# Side-chain replacements in a nanobody against a thioredoxin family protein

The target is a thioredoxin family protein from the Terrabacteria group.

Target sequence: MRTPDIELLWWAGCPSTDRAQAELEQALGDVGLSNARVRRTEIDTDDEASSRGFLGSPTILVDGVDVASPSPEGDVGLSCRVYRRRDGRISPTPDPDDMREALQRAARAREEDGR

Starting nanobody (VHH), numbered sequentially along the chain: EVQLLESGGGEVQPGGSLRLSCAASGFTISDFIMSWYRQAPGKQREWVSTIATDGTTKYAESVKGRFTISRDNAKNTLYLQMSSLRAEDTAVYYCAATNLELLILLASRGGSPAYWGQGTLVTVKP

Computed backbone of the complex, before any changes:
Amino acid sequence: MRTPDIELLWWAGCPSTDRAQAELEQALGDVGLSNARVRRTEIDTDDEASSRGFLGSPTILVDGVDVASPSPEGDVGLSCRVYRRRDGRISPTPDPDDMREALQRAARAREEDGR
Amino acid sequence: EVQLLESGGGEVQPGGSLRLSCAASGFTISDFIMSWYRQAPGKQREWVSTIATDGTTKYAESVKGRFTISRDNAKNTLYLQMSSLRAEDTAVYYCAATNLELLILLASRGGSPAYWGQGTLVTVKP
Repeated sequence: MRTPDIELLWWAGCPSTDRAQAELEQALGDVGLSNARVRRTEIDTDDEASSRGFLGSPTILVDGVDVASPSPEGDVGLSCRVYRRRDGRISPTPDPDDMREALQRAARAREEDGR
Repeated sequence: EVQLLESGGGEVQPGGSLRLSCAASGFTISDFIMSWYRQAPGKQREWVSTIATDGTTKYAESVKGRFTISRDNAKNTLYLQMSSLRAEDTAVYYCAATNLELLILLASRGGSPAYWGQGTLVTVKP
């Protein structure tokens, strides 16, 4: 069974990348995808930020889809991203349930393609 | 009280050099990600360079090879050595400090997720 393509976009101006990596690895374990690899991709120019639609560090993509809904206030650019978790708290990393659900959705989509 | 005080700006001829300093008080700079930004008249503030807590340095493409970020932990001071200056480098230069705790605190208040200095003007003469 194929694993999803998982990418962690980051920028050196923000302190949250290692925390995001660790929490994403926990979410992978929670949904039975511990064998999946996370690709860390540094965004360090304005052109890269524009071409990727980078809403700030960190951004987590599963099969190219952001695990969290973009904030209306979010701008593309080299910046620190903050998330509003489901309980309303502000966090430097996405809600764990958003990560788990995105991973599960991607796994289901790959099974359907293989049918 | 946390303060960041930039200095070293001024007028310089094209091709010249300047060293900017950012003296920090109220916190230890080696515990923070330290950055330089600049804002030219009528433009958005743009990132210039960053030094991470582990000493890793990064630069905007427009300044690579010409600017060097560094810090002196004993003096609690961040530096930007600028060389081969061009007219497009004319801007107010700001230093900024952030870490994980500060990012969360300031963002929760709806503000910028960093401490900022007040800036120092660099003018590269035509």

All structures and the effects of all replacements are computed predictions, not measurements.

Variant 1. If the binder takes on N99D, its engagement with the target will likely be severely impaired relative to the parent sequence, meaning the best design so far. The binder's Asn99, in the CDR3 loop, only grazes target Pro15, and with aspartate there the complex has no reliable predicted arrangement. The two side chains are nearly the same size, so the cost may come from the new charge or from losing an amide that helps shape the loop. The sparse contact does not settle the matter.

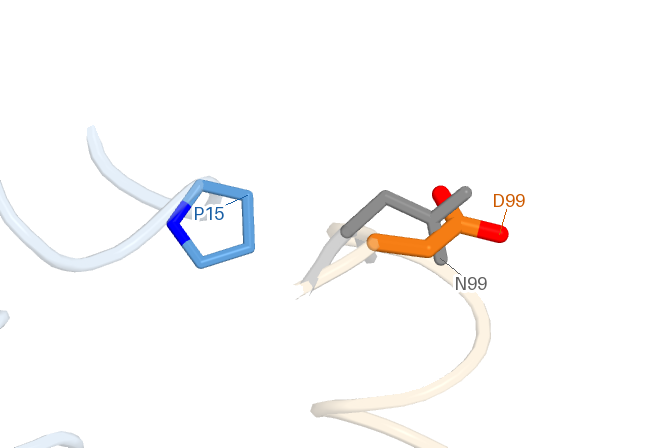
N99D laid onto the parent's pose near target Pro15, with the old side chain in gray, the new one in orange and the target in blue. Each close-up shows one of several predicted models, with close polar atoms joined by dashes; some don't hold up in repeat predictions, and the text doesn't count them.

Variant 2. K58D is expected to weaken the complex greatly. In the parent sequence, Lys58 of CDR2 lies against target Ala12 and Glu42 and forms a salt bridge with the latter. The variant cannot be placed on the target with confidence. Aspartate is shorter than lysine and opposite in charge, so it presumably gives up the salt bridge and may repel the glutamate as well.

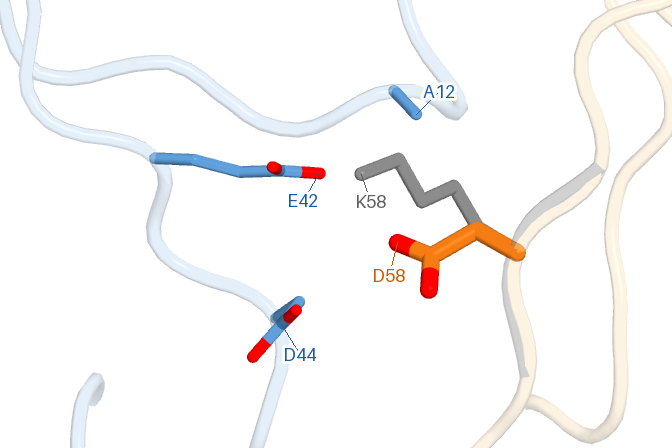
K58D laid onto the parent's pose, with target Ala12, Glu42 and Asp44.

Variant 3. If S108Y is made, binding is likely to be much poorer. Ser108 of CDR3 makes only glancing contact with target Ile90. An aromatic ring could in principle cover more of that nonpolar side chain, but no dependable binding mode emerges. The position may lack room for a ring, or the loop may rely on a small polar residue.

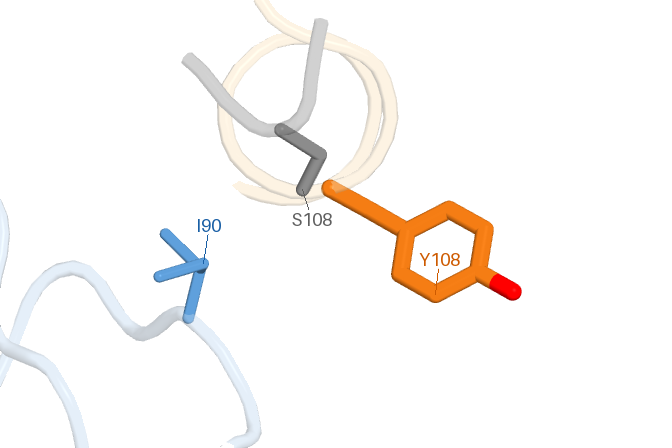
S108Y beside target Ile90.

Variant 4. The S108I variant, compared with the parent sequence, is predicted to bind far worse. The light contact between the binder's Ser108 and target Ile90 again gives way to an uncertain complex. Isoleucine is smaller than tyrosine and chemically well matched to Ile90, which suggests that a hydrophobic neighbor is not reason enough to make this position hydrophobic.

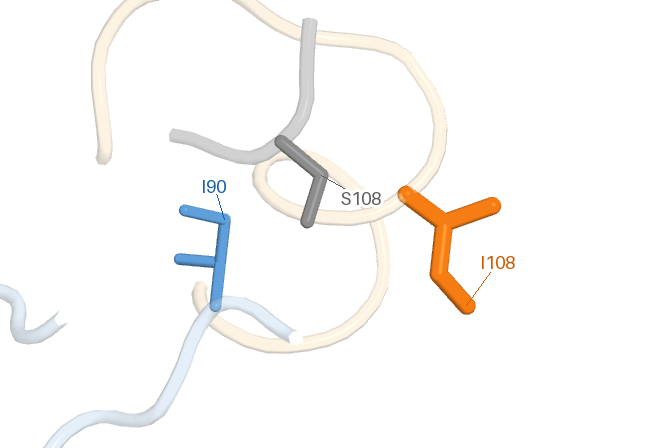
S108I superimposed on the parent's pose, next to target Ile90.

Variant 5. Think of A107L as a large downgrade to predicted binding. Ala107 of CDR3 rests against target Val82, whereas the leucine variant finds no convincing fit. Both side chains are nonpolar, so size is the likely difficulty. Where a methyl group already reaches the target, a longer side chain may push the surfaces apart.

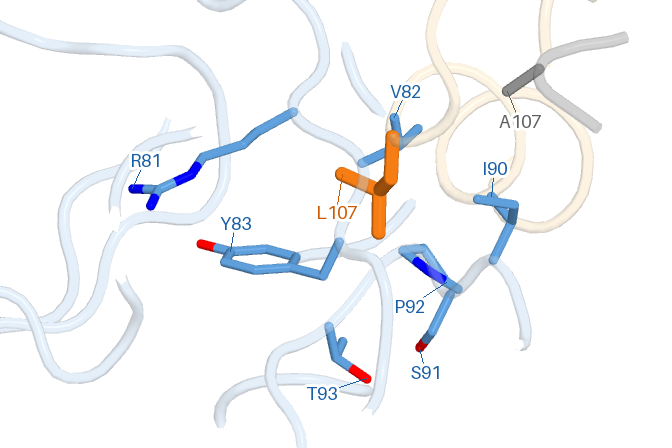
A107L laid onto the parent's pose, among target residues including Arg81, Val82, Ile90 and Pro92.

Variant 6. With I33H, computed binding goes down sharply. Ile33 of CDR1 covers target Gly13, Cys14 and Pro15, a loop segment that offers mostly backbone and small nonpolar surfaces. With histidine, the binder's placement becomes unreliable. A flat, polar ring probably matches this patch less well than a branched aliphatic group does.

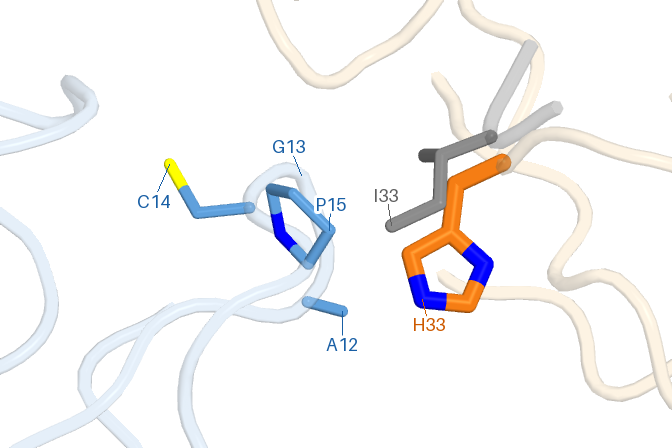
I33H overlaid on the parent's pose, with target Ala12, Gly13, Cys14 and Pro15.

Variant 7. If the binder takes on T50R, its engagement with the target will likely be greatly impaired. Thr50 of CDR2 just brushes target Ala12 and Gly13, and the arginine variant has no well-defined position on the target. Neither target residue can pair with a positive charge, and a long side chain may be hard to accommodate so close to their backbone.

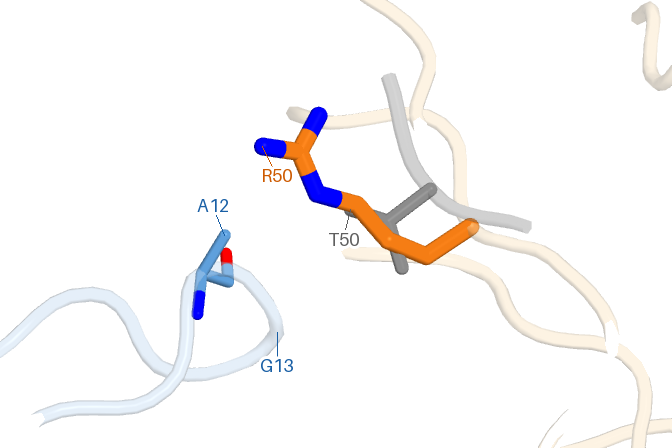
T50R near target Ala12 and Gly13.

Variant 8. I104P is expected to weaken the complex severely. Ile104 of CDR3 sits against target Pro92, but no trustworthy complex is predicted once it becomes proline. Proline has less reach, lacks a backbone amide hydrogen and restricts the chain's geometry. It could therefore both remove a nonpolar contact and distort the neighboring part of CDR3.

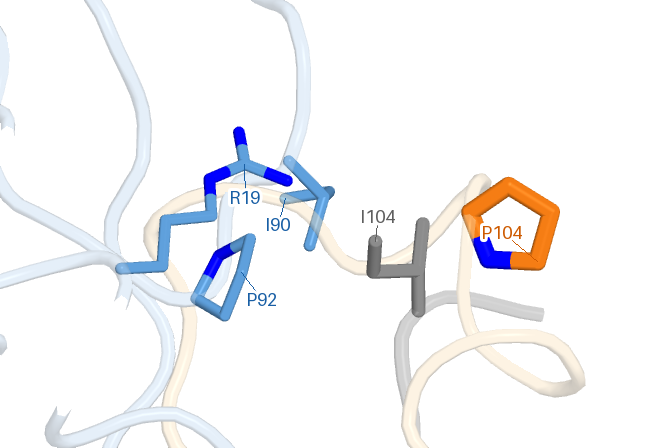
I104P laid onto the parent's pose, with target Arg19, Ile90 and Pro92.

Variant 9. If K58V is made, binding is likely to be far poorer. Valine cannot reproduce the salt bridge from the binder's Lys58 to target Glu42, and the modelled complex is too uncertain to show whether contact with target Ala12 survives. Since a neutral replacement fares badly, as the acidic one does, repulsion alone is an insufficient explanation. The length and positive charge of lysine appear valuable in themselves.

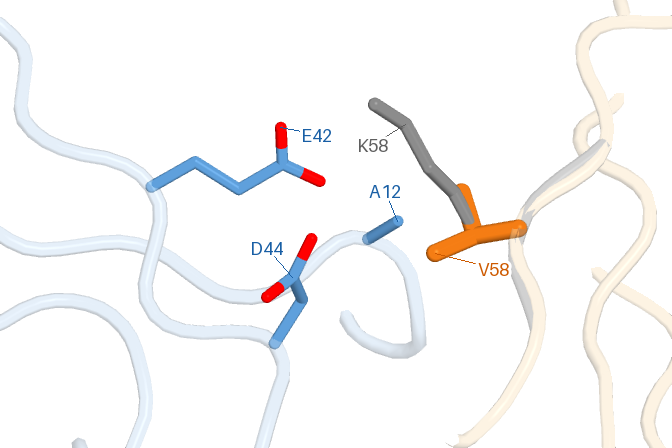
K58V superimposed on the parent's pose, with target Ala12, Glu42 and Asp44.

Variant 10. Set against the parent sequence, the I104E variant is predicted to bind much worse. The binder's Ile104 normally meets the ring of target Pro92, and glutamate leaves the binding mode unresolved. Glutamate does not constrain the backbone as proline does, so the simplest inference from both replacements is that this position needs the nonpolar bulk of isoleucine.

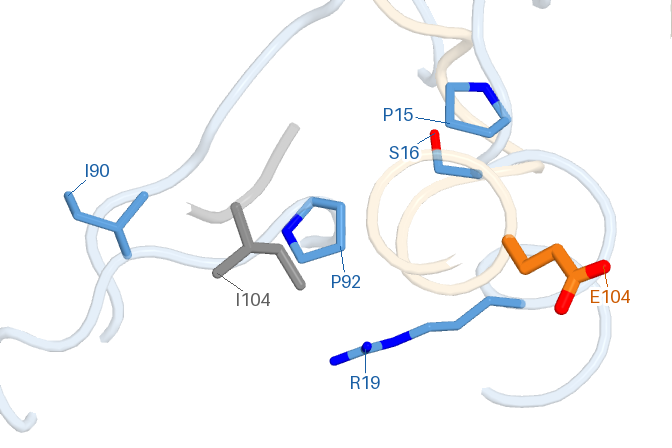
I104E laid onto the parent's pose, with target Pro15, Ser16, Arg19, Ile90 and Pro92.

Variant 11. Think of T98M as a major downgrade to expected binding. Thr98, near the start of CDR3, has only marginal contact with target Gly13 and Pro15, and the methionine variant yields no credible arrangement. Such light contacts do not explain so large a loss. The short, branched threonine may instead help support the base of the loop.

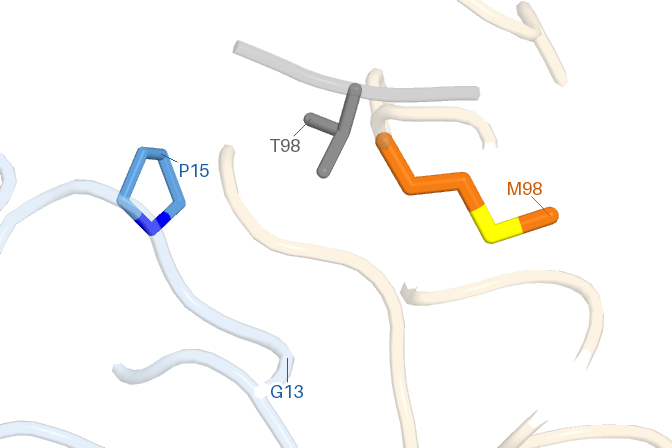
T98M near target Gly13 and Pro15.

Variant 12. With S108W, predicted binding falls steeply. Tryptophan replaces the binder serine that skims target Ile90, and the complex is again poorly defined. Tyrosine, isoleucine and tryptophan differ in shape, but all are larger and more hydrophobic than serine. Together they suggest that position 108 needs to stay small, polar or both.

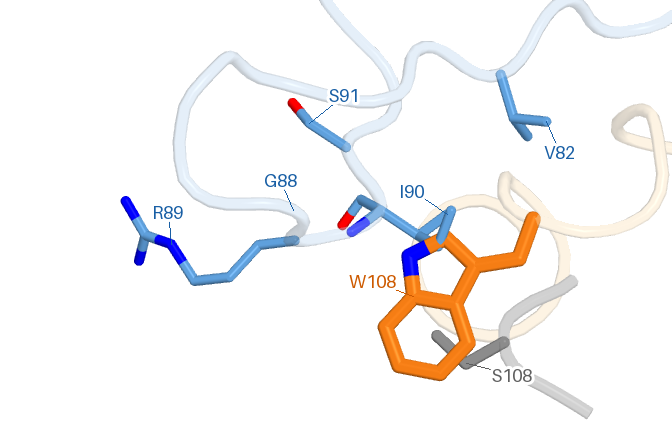
S108W overlaid on the parent's pose, with target Val82, Gly88, Arg89, Ile90 and Ser91.

Variant 13. If the binder takes on N99W, its engagement with the target will likely be badly impaired. Aromatic rings often stack on proline, yet the faint contact between the binder's Asn99 and target Pro15 gives way to no reliable interface. With both a similarly sized acid and a large aromatic disfavored, asparagine may have a structural role within CDR3. None of the replacements so far is retained.

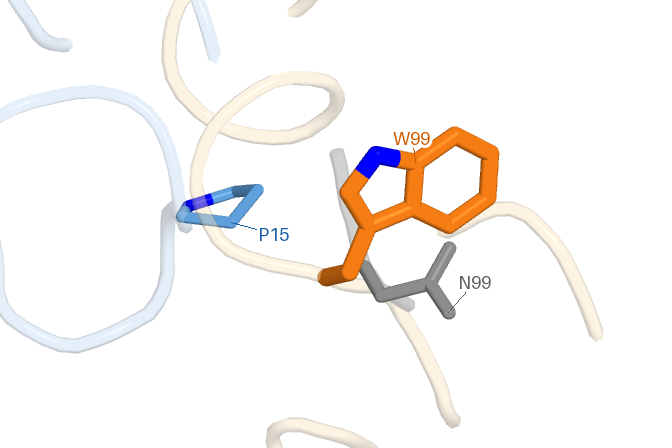
N99W laid onto the parent's pose, beside target Pro15.

Variant 14. L100E is expected to strengthen the complex greatly. Leu100 of CDR3 lies against target Pro15, Ser16 and Pro92. Glutamate keeps the contacts with both prolines, forms a hydrogen bond to Ser16 and makes a salt bridge with Arg19, on a target helix. Its methylene groups apparently supply enough nonpolar surface, while its carboxylate engages polar partners that leucine cannot. L100E is carried forward into the parent sequence.

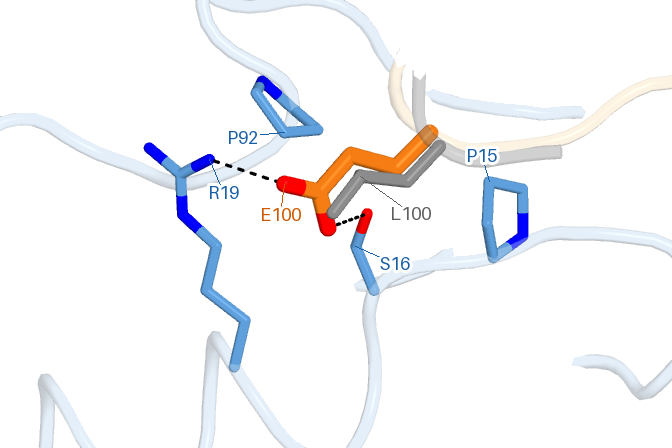
L100E with target Pro15, Ser16, Arg19 and Pro92.

Variant 15. If L103E is made in this new parent sequence, binding is likely to be much poorer. Leu103 of CDR3 nestles among target Pro15, Cys80, Val82 and Pro92, and the glutamate variant cannot be positioned with any assurance. The chemical change is the same as at position 100, but these surroundings are nonpolar. A carboxylate here would probably shed its water without gaining a partner, and Leu103 is kept.

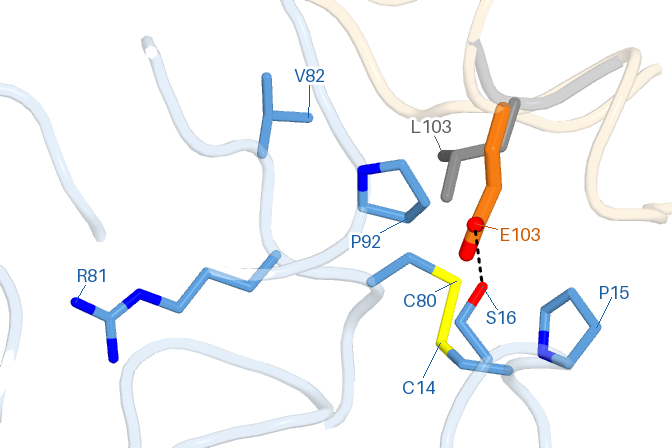
L103E among target residues including Pro15, Cys80, Val82 and Pro92.

Variant 16. The P113L variant, compared with the parent sequence, is predicted to bind better. Pro113, late in CDR3, has no consistent contact with the target, whereas leucine reaches target Cys80 and Val82. The gain plausibly comes from covering more of the hydrophobic patch that the binder's Leu103 and Ala107 already touch, although a freer backbone may also contribute. P113L joins L100E in the parent sequence.

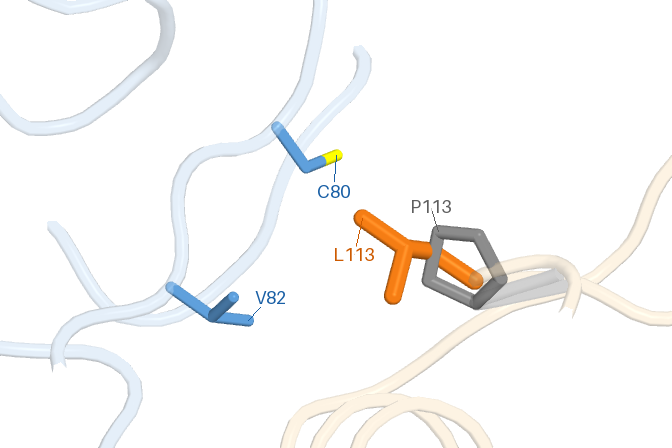
P113L with target Cys80 and Val82.

Variant 17. Think of I33W as a steep downgrade to modelled binding. The binder's Ile33 fits against target Gly13, Cys14 and Pro15, while tryptophan gives no convincing complex and is not retained. Tryptophan offers ample nonpolar surface, so hydrophobicity alone seems insufficient. Taken with histidine, it suggests that this site prefers a compact aliphatic shape to a rigid ring.

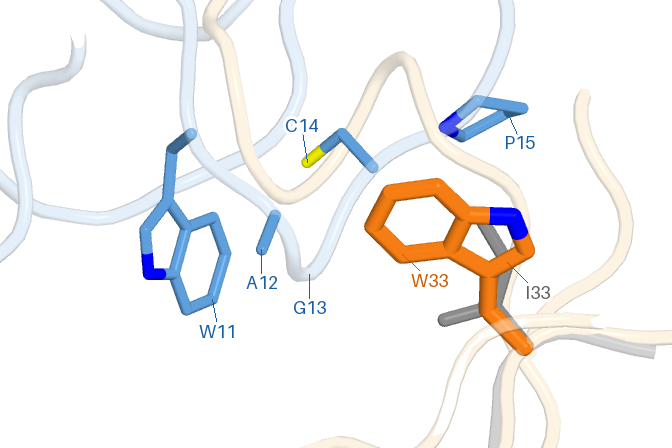
I33W laid onto the parent's pose, with the target segment from Trp11 to Pro15.

Variant 18. With T50Q, predicted binding goes down by a wide margin. In the current parent sequence, the binder's Thr50 rests on target Gly13. Glutamine lies against target Ala12 and hydrogen bonds to the backbone of Ala12 and Gly13, but the binder's framework residue Trp47 loses its contact with target Leu78. The longer side chain may shift the partners at a cost that the new hydrogen bonding does not repay. Limited room would also fit the result for arginine, and Thr50 is kept.

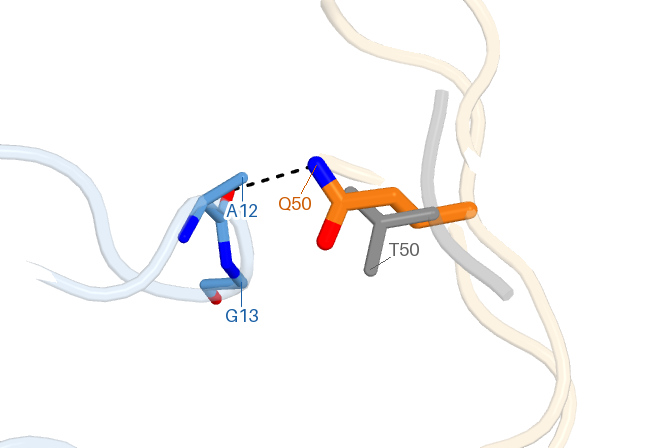
T50Q with target Ala12 and Gly13.

The best design of the series carries L100E and P113L. It is predicted to bind far better than the starting nanobody, and its interface is modelled with moderate confidence.

Final sequence: EVQLLESGGGEVQPGGSLRLSCAASGFTISDFIMSWYRQAPGKQREWVSTIATDGTTKYAESVKGRFTISRDNAKNTLYLQMSSLRAEDTAVYYCAATNEELLILLASRGGSLAYWGQGTLVTVKP

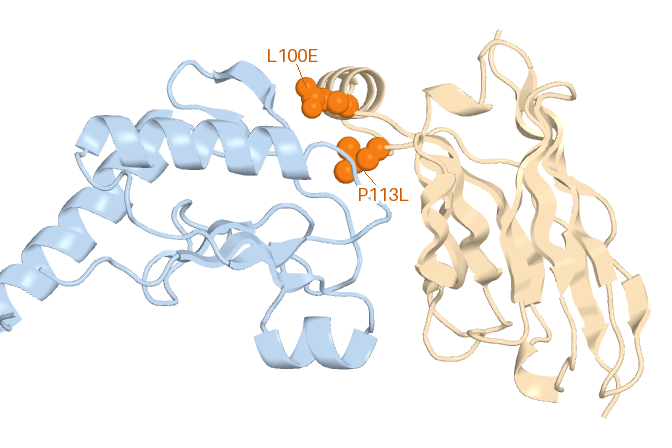
The whole final complex, with the target in pale blue, the binder in pale orange and the binder's changed side chains, Glu100 and Leu113, as orange spheres.

For this target, the predictions favor a binder that combines closely fitted nonpolar contacts with complementary charges. The target patch formed by Pro15, Cys80, Val82 and Pro92 is best served by aliphatic CDR3 residues: Leu103, Ile104, a small Ala107 and Leu113. The target loop from Gly13 to Pro15 suits the binder's compact Ile33, with a short Thr50 beside Gly13. Charge is favored where it has a partner, as binder Lys58 has in target Glu42, and binder Glu100 in target Arg19 and Ser16. In the final model, framework Tyr37 and Trp47 also meet target Trp11, and Trp47 reaches target Asp44 and Leu78, though no variant tests these framework positions.

The predictions disfavor acidic side chains at binder positions 103 and 104, proline at 104, rings at 33, the loss of lysine at 58, and added bulk at 50, 107 and 108. They also favor keeping the binder's Thr98 and Asn99, which, like Ser108, hardly touch the target yet tolerate none of the replacements tried.